Target, a bacterial sulfurtransferase of the TusA family: MSAPDRPGVTRRLDTRGSYCPRPVIDTDKAMRELAAGEVLEVLADDIGVKLDLPAWCRAHRQRLLAVEEEGRLIRVLIMKVGDSP

Starting design, a 76-residue minibinder: GSEELRLSEREMREIIREREEEIRFYEENKSPEEIREYFGKEFGFDDDETDEFVDVQMKTDRYIIEELRRRLRELQ

Predicted structure:
């Protein structure tokens, strides 16, 4: 399914209460299930996620849309980029 | 507004320690077979998924350690 120019959140993944490597593992699994243009929202409270998920996006060539913090809550938005046409 | 990354010196040192321990776990304390069994039981990964994830995660850990050590040096 092709995403519009203005993507909304397609799937939300709540990893609060877990820590490295589980939030990254869960993100990897969720992203494998998304189609190009879809957006994953990851909720976390493990501070390492602020480093892990941007690095994950770089390693897997996915698009990091945002990293937001409010108190202990970390919200990361990742857009799925197609692997092949 | 949203900000990228803010970490205290204490938080940076703790992350480094945690990542060094993770790398030691994969390199020094477990065979590839033991790691695959653990990931299969805990996360449902098959062997290829495990090998790929661990390779990427170890590279990520090394990158993070290097970056945080650089930041700690800049605090002097």
């Amino acid at each position: 399914m092709s995403a519009p120019d203005r993507p909304g959140v397609t799937r939300r993944l709540d990893t609060r209460g877990s820590y490295c490597p589980r939030p990254v593992i869960d993100t990897d699994k969720a992203m494998r299930e998304l189609a190009a243009g879809e957006v994953l929202e990851v909720l976390a409270d493990d501070i390492g996620v602020k480093l892990d998920l941007p690095a994950w996006c770089r390693a897997h060539r996915q698009r990091l849309l945002a990293v937001e913090e409010e108190g202990r809550l970390i919200r990361v938005l990742i857009m799925k980029v197609g692997d092949s046409p | 507004g949203s900000e990228e990354l803010r970490l205290s010196e204490r938080e940076m040192r703790e992350i480094i320690r945690e990542r060094e321990e993770e790398i030691r776990f994969y390199e020094e304390n477990k065979s590839p077979e033991e790691i695959r069994e653990y990931f299969g039981k805990e996360f449902g990964f098959d062997d290829d998924e495990t090998d790929e994830f661990v390779d990427v995660q170890m590279k990520t850990d090394r990158y993070i350690i290097e970056e945080l050590r650089r930041r700690l040096r800049e605090l002097q």

The site lay mainly on two helical stretches of the target. One presented P21, V24 and I25 among the charged R22, D28, K29 and R32. The other ran from I47 to H60, with L51 and W56 near the acidic D52. The starting binder met the first with F39, F43, F45 and F53, and the second with L5, L7, I15 and I64, among others. Binder R19 formed a salt bridge with target D52, as did binder E49 with target R32.

All structures and binding outcomes here were computed, not measured. Each step made replacements in the parent, the best binder so far, and was compared with it.

## Step 1: R6S + I15V + T60R

In the parent, R6 made a backbone hydrogen bond to target K50, I15 rested on target L51, and T60 lay against target A55. The predicted effect was strongly negative, and no reliable binding pose emerged. Valine may have weakened the hydrophobic contact, or arginine may have crowded the surface, but the replacements could not be judged separately.

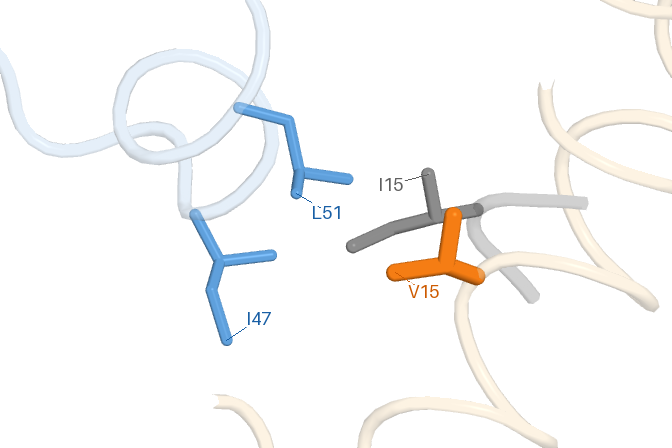
Binder I15V near target I47 and L51, with the old side chain gray, the new one orange and target residues blue, as in all close-ups. The close-ups each come from a single predicted structure, whose polar contacts are dashed; the text follows the consensus of the predictions, so the two can differ.

## Step 2: L7F + E22D + F39W

Binder L7 packed against target I47 and F39 against target I25, while E22 only grazed target C20 and P21. This combination had a negative predicted effect and left the pose uncertain. Two hydrophobic side chains had grown, so poor fit was one possible cause.

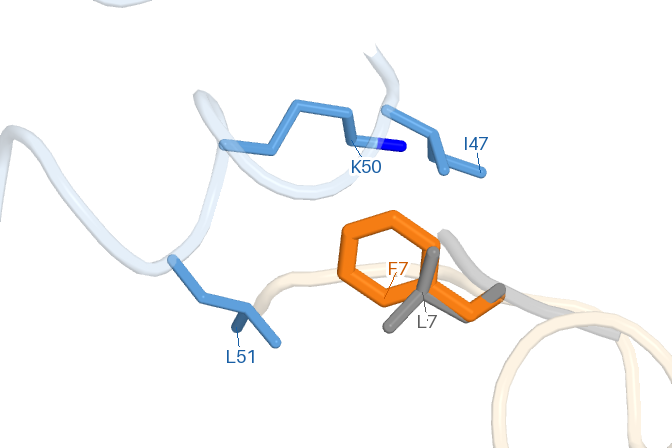
Binder L7F beside target I47, K50 and L51, with the variant laid onto the parent's pose.

## Step 3: E67H

E67, in the binder's third helix, had no lasting contact with the target. Replacing it was neutral in the prediction, and the parent was kept. Histidine found no steady partner either, and the loss of binder F53's contact with target P21 carried no evident cost.

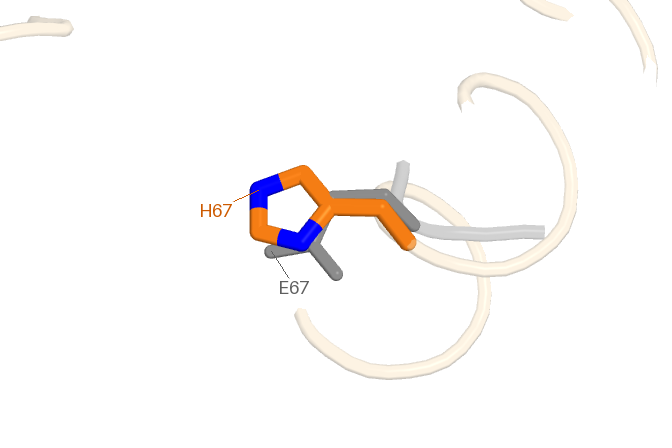
Binder E67H, with no target residue close enough to draw.

## Step 4: E52W + F53I + T60H

Binder F53 covered target P21, V24 and I25. E52 brushed target R32 and H60, and T60 touched target A55. Together the replacements had a large negative predicted effect, with no dependable pose. Isoleucine might have covered the patch poorly, though added bulk at 52 or 60 could also have been responsible.

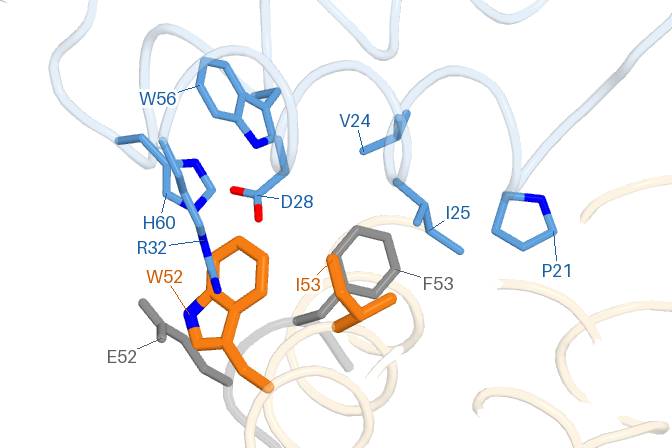
Binder F53I and E52W near target P21, V24, I25, D28, R32, W56 and H60.

## Step 5: L5D + F43I + T60A

L5 leaned on target K50 and L51, and T60 on target A55. F43 lay against target R22 and I25 and made a backbone hydrogen bond to target K29. The predicted effect was negligible, so the parent stayed. Binder D5 and A60 had no steady contacts, while I43 kept target I25 and the hydrogen bond. The lost contacts were apparently dispensable in this pose.

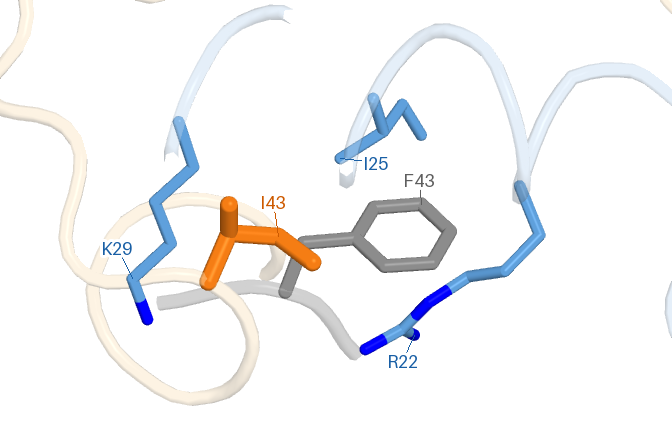
Binder F43I next to target R22, I25 and K29.

## Step 6: F53R

This step changed only the phenylalanine over target P21, V24 and I25. The predicted effect was sharply negative, and the binder could not be placed with confidence. Arginine probably failed because it brought a charge onto a nonpolar patch, close to the target's own positive K29 and R32.

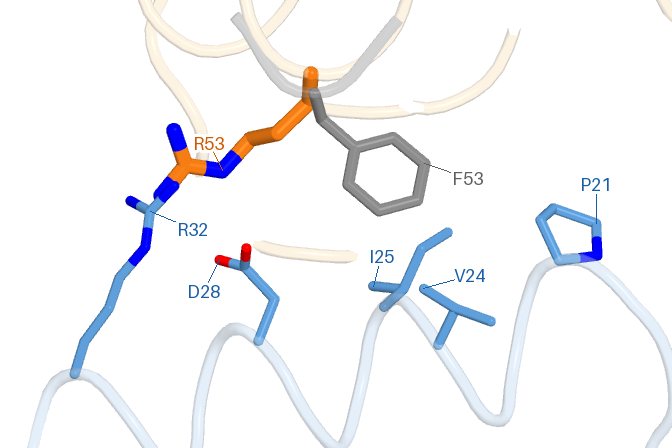
Binder F53R near target P21, V24, I25, D28 and R32, with the variant laid onto the parent's pose.

## Step 7: Q57V

Q57, one helical turn beyond F53, lightly touched target C20, V24 and D52. Valine's predicted effect was negative, and the pose became unreliable. The parent's faint contacts did not explain this, although valine is short and branches next to the backbone, which suits helices poorly.

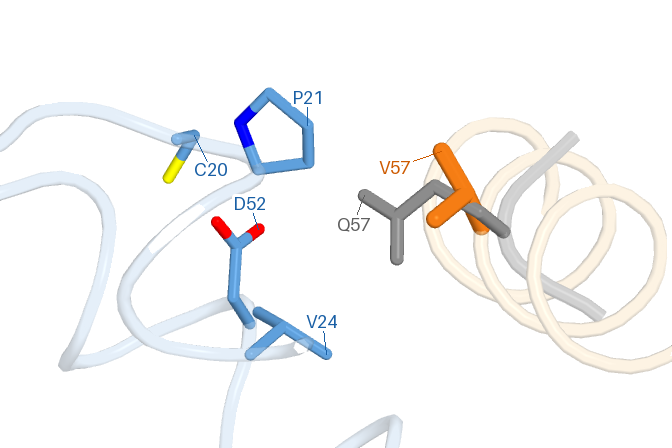
Binder Q57V near target C20, P21, V24 and D52.

## Step 8: S2R + R6Y + V56L

S2 had no steady partner, R6 made its backbone hydrogen bond to target K50, and V56 just reached target A59 and H60. The prediction showed essentially no effect, and nothing was carried forward. Binder R2 stayed free, Y6 preserved the hydrogen bond, and L56 packed against target A59 and H60. That gain may have been offset as binder T60 left target A55 and binder E18 approached the like-charged target D46.

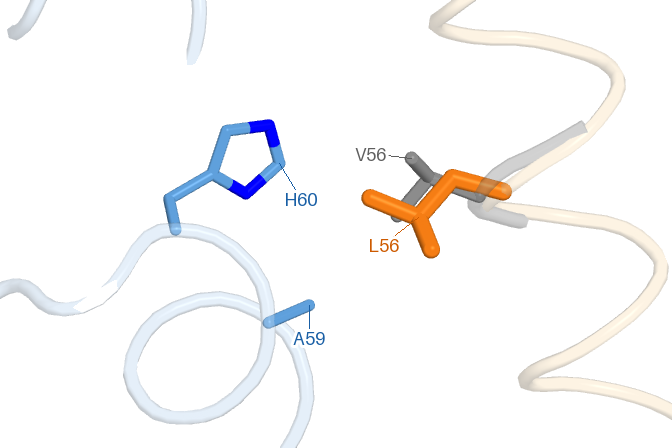
Binder V56L beside target A59 and H60.

## Step 9: E3I

E3, in the binder's opening loop, skimmed target V67. The predicted effect was neutral, leaving the parent in place. Isoleucine made no lasting contact, so its hydrophobic surface presumably had nothing to bury against.

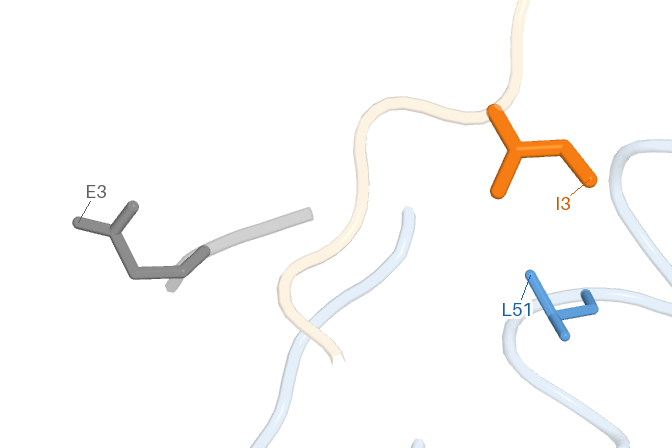
Binder E3I near target L51, with the parent laid onto the new pose.

## Step 10: F45H

F45 reached from the loop between the binder's second and third helices to target I25 and K29. Histidine had a strongly negative predicted effect and gave no trustworthy pose. Its smaller, more polar ring was probably a poor cover for target I25 and the hydrocarbon stem of the lysine.

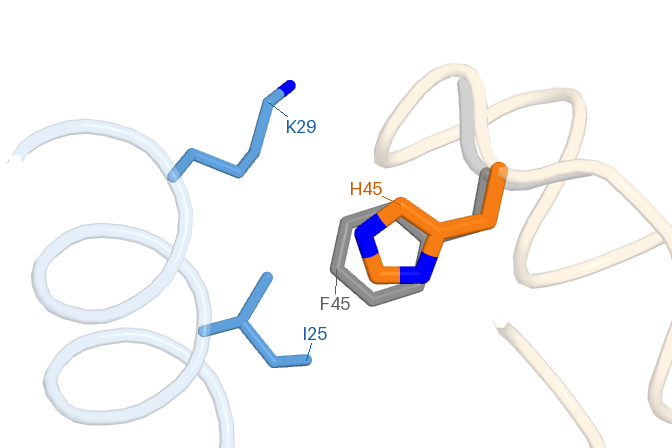
Binder F45H by target I25 and K29, with the variant laid onto the parent's pose.

## Step 11: F43Y + E52H + I64V

F43 contacted target R22, I25 and K29, E52 grazed target R32 and H60, and I64 packed against target L51 and D52. The predicted effect was positive, and this variant became the parent.

The pose shifted. Binder Y43 now lay on target R22, H52 on target R32, and V64 on target L51. Binder L5, V56 and T60 gained target I47, D28 and D52, respectively, while binder L7 left target I47 and F53 left target V24. Binder D61 also moved away from the like-charged target D52. Relief of that repulsion may have helped, but no single replacement could be credited.

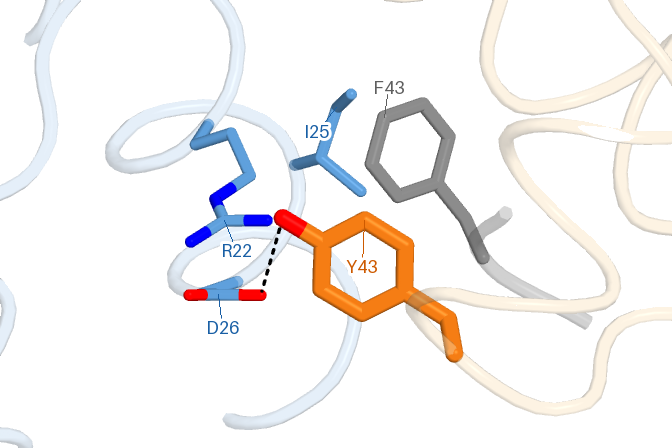
Binder F43Y near target R22, I25 and D26.

## Step 12: E4R + Y43F + V64Y

In the new parent, E4 brushed target K50, Y43 rested on target R22, and V64 sat against target L51. A large negative effect was predicted. Binder R4 found no partner, F43 recovered its original contacts, and Y64 remained on target L51. However, the pose moved again, undoing the contacts that binder L5, V56 and T60 had just gained and bringing binder E18 near the like-charged target D46. Tyrosine's bulk at 64 was a plausible but untested cause.

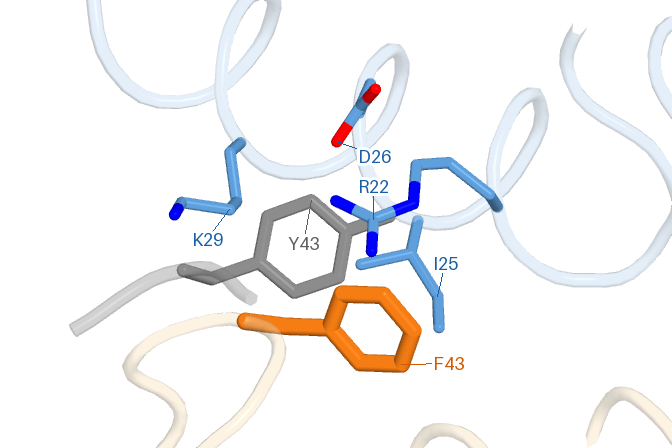
Binder Y43F near target R22, I25, D26 and K29.

## Step 13: F53M

In the pose inherited from step 11, F53 lay against target I25 and K29. Methionine had a positive predicted effect and was carried forward. It packed on target I25 alone, so extra contacts did not explain the gain. Uncharged, unlike the arginine of step 6, and more flexible than phenylalanine or isoleucine, it may simply have fitted more easily.

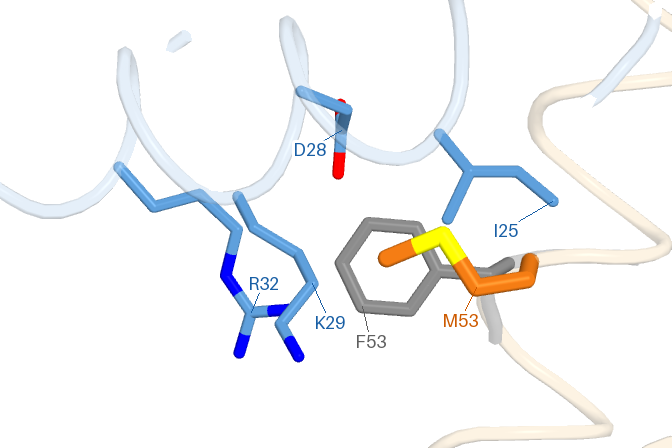
Binder F53M among target I25, D28, K29 and R32.

## Step 14: T60V + Y63H + E67H

T60 packed against target D52 and W56, Y63 spanned target A55, R58 and A59, and E67 had no stable contact. The predicted effect came out positive, and all three replacements entered the parent.

Binder V60 kept threonine's partners, with a methyl in place of the hydroxyl, which plausibly suited the tryptophan. Binder H63 kept tyrosine's partners and added a backbone hydrogen bond with target R58. Binder H67 only skimmed target L51 and R58. Since E67H alone had been neutral in an earlier parent, the other two were the likelier contributors.

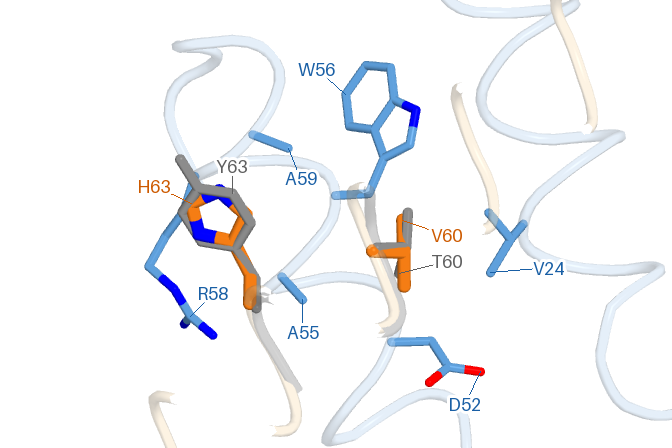
Binder Y63H and T60V near target V24, D52, A55, W56, R58 and A59.

## Step 15: L68Y

L68, toward the end of the third helix, packed on target L51. For tyrosine, the predicted effect was heavily negative. It still touched that leucine, but binder L7 lost it, binder Y43 lost target R22, and binder F45 slid from target I25 to R22. The larger ring probably disturbed the seating of the whole binder.

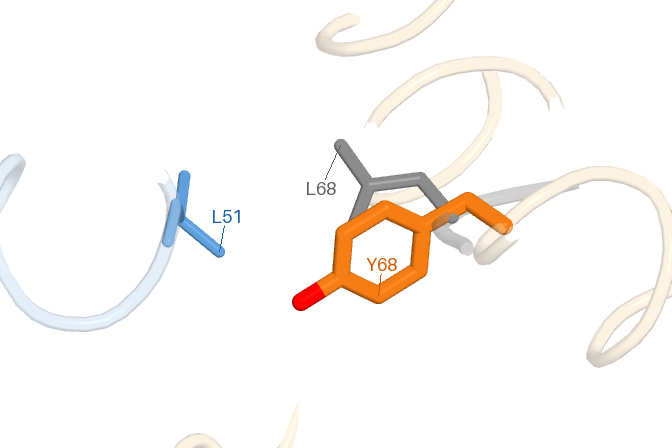
Binder L68Y against target L51.

## Step 16: Q57V + V60E + H63M

Q57 grazed target C20, P21 and V24, V60 lay on target D52 and W56, and H63 contacted target A55, R58 and A59. The set had a large negative predicted effect. Binder V57 packed on target P21 and I25, but M63 retained only target A55 and lost the hydrogen bond. Binder E60 bonded to the backbone of target W56, yet placed its negative charge beside target D52. Both the repulsion and the losses at 63 may have contributed, and Q57V had already been unfavorable alone.

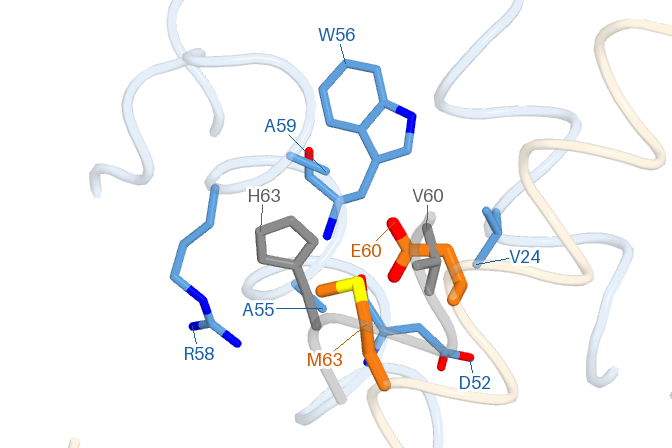
Binder V60E and H63M near target V24, D52, A55, W56, R58 and A59.

## Step 17: Y43F

Y43 now rested on target R22 and I25. Removing its hydroxyl had no appreciable predicted effect, and tyrosine was retained. Phenylalanine packed on target P21 instead, suggesting that either ring could serve. This pointed toward the other replacements as the trouble in step 12, although the parents differed.

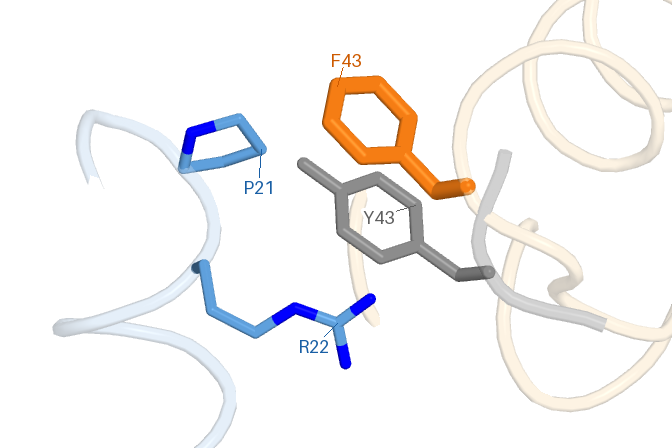
Binder Y43F near target P21 and R22, with the parent laid onto the new pose.

## Step 18: Q57L

Q57 still made only glancing contact with target C20, P21 and V24. With leucine the predicted effect was positive, and the replacement was kept. Binder L57 packed against target P21 and V24, and binder M53 gained target K29. Leucine reaches farther than valine and favors helices, which may explain why it succeeded where valine had not.

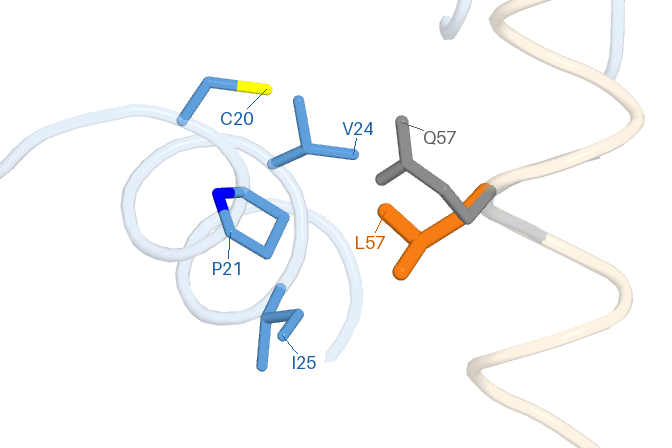
Binder Q57L beside target C20, P21, V24 and I25.

## The resulting design

The best design overall came from step 18: GSEELRLSEREMREIIREREEEIRFYEENKSPEEIREYFGKEYGFDDDETDHMVDVLMKVDRHVIEHLRRRLRELQ

It carried F43Y + E52H + F53M + Q57L + T60V + Y63H + I64V + E67H. Its interface was modelled with confidence, and its predicted binding was far better than the starting design's.

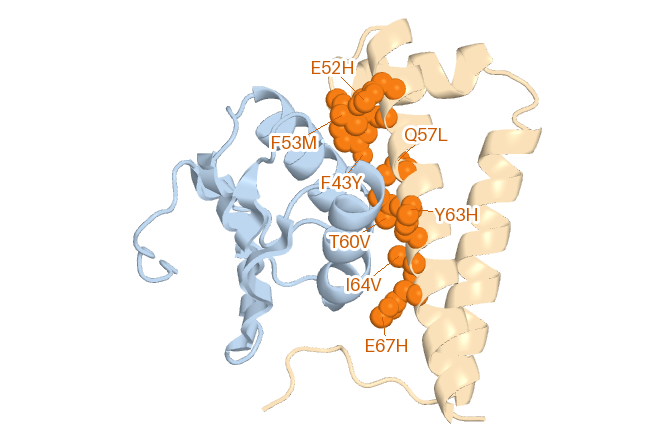
The final complex, with the target pale blue, the binder pale orange and side chains that differ from the start as orange spheres.

## What this target wanted

The predictions favored nonpolar cover for target P21, V24 and I25, supplied by binder F45, M53 and L57, with Y43 alongside, where phenylalanine also served. Around target L51 they favored aliphatic side chains, including binder L7, I15, V64 and L68. Binder V60 sat against target W56, and binder H63 lay along target A55, R58 and A59. Among the polar contacts, binder R19 and E49 retained their salt bridges to target D52 and R32, and binder H52 hydrogen-bonded to target D28.

The predictions most clearly disfavored arginine at binder position 53, histidine at 45, valine at 57 and tyrosine at 68. Combined replacements also cautioned, less firmly, against bulk at 64 and an acid at 60, next to target D52. Changes at the fringe of the interface, such as E3I, offered little.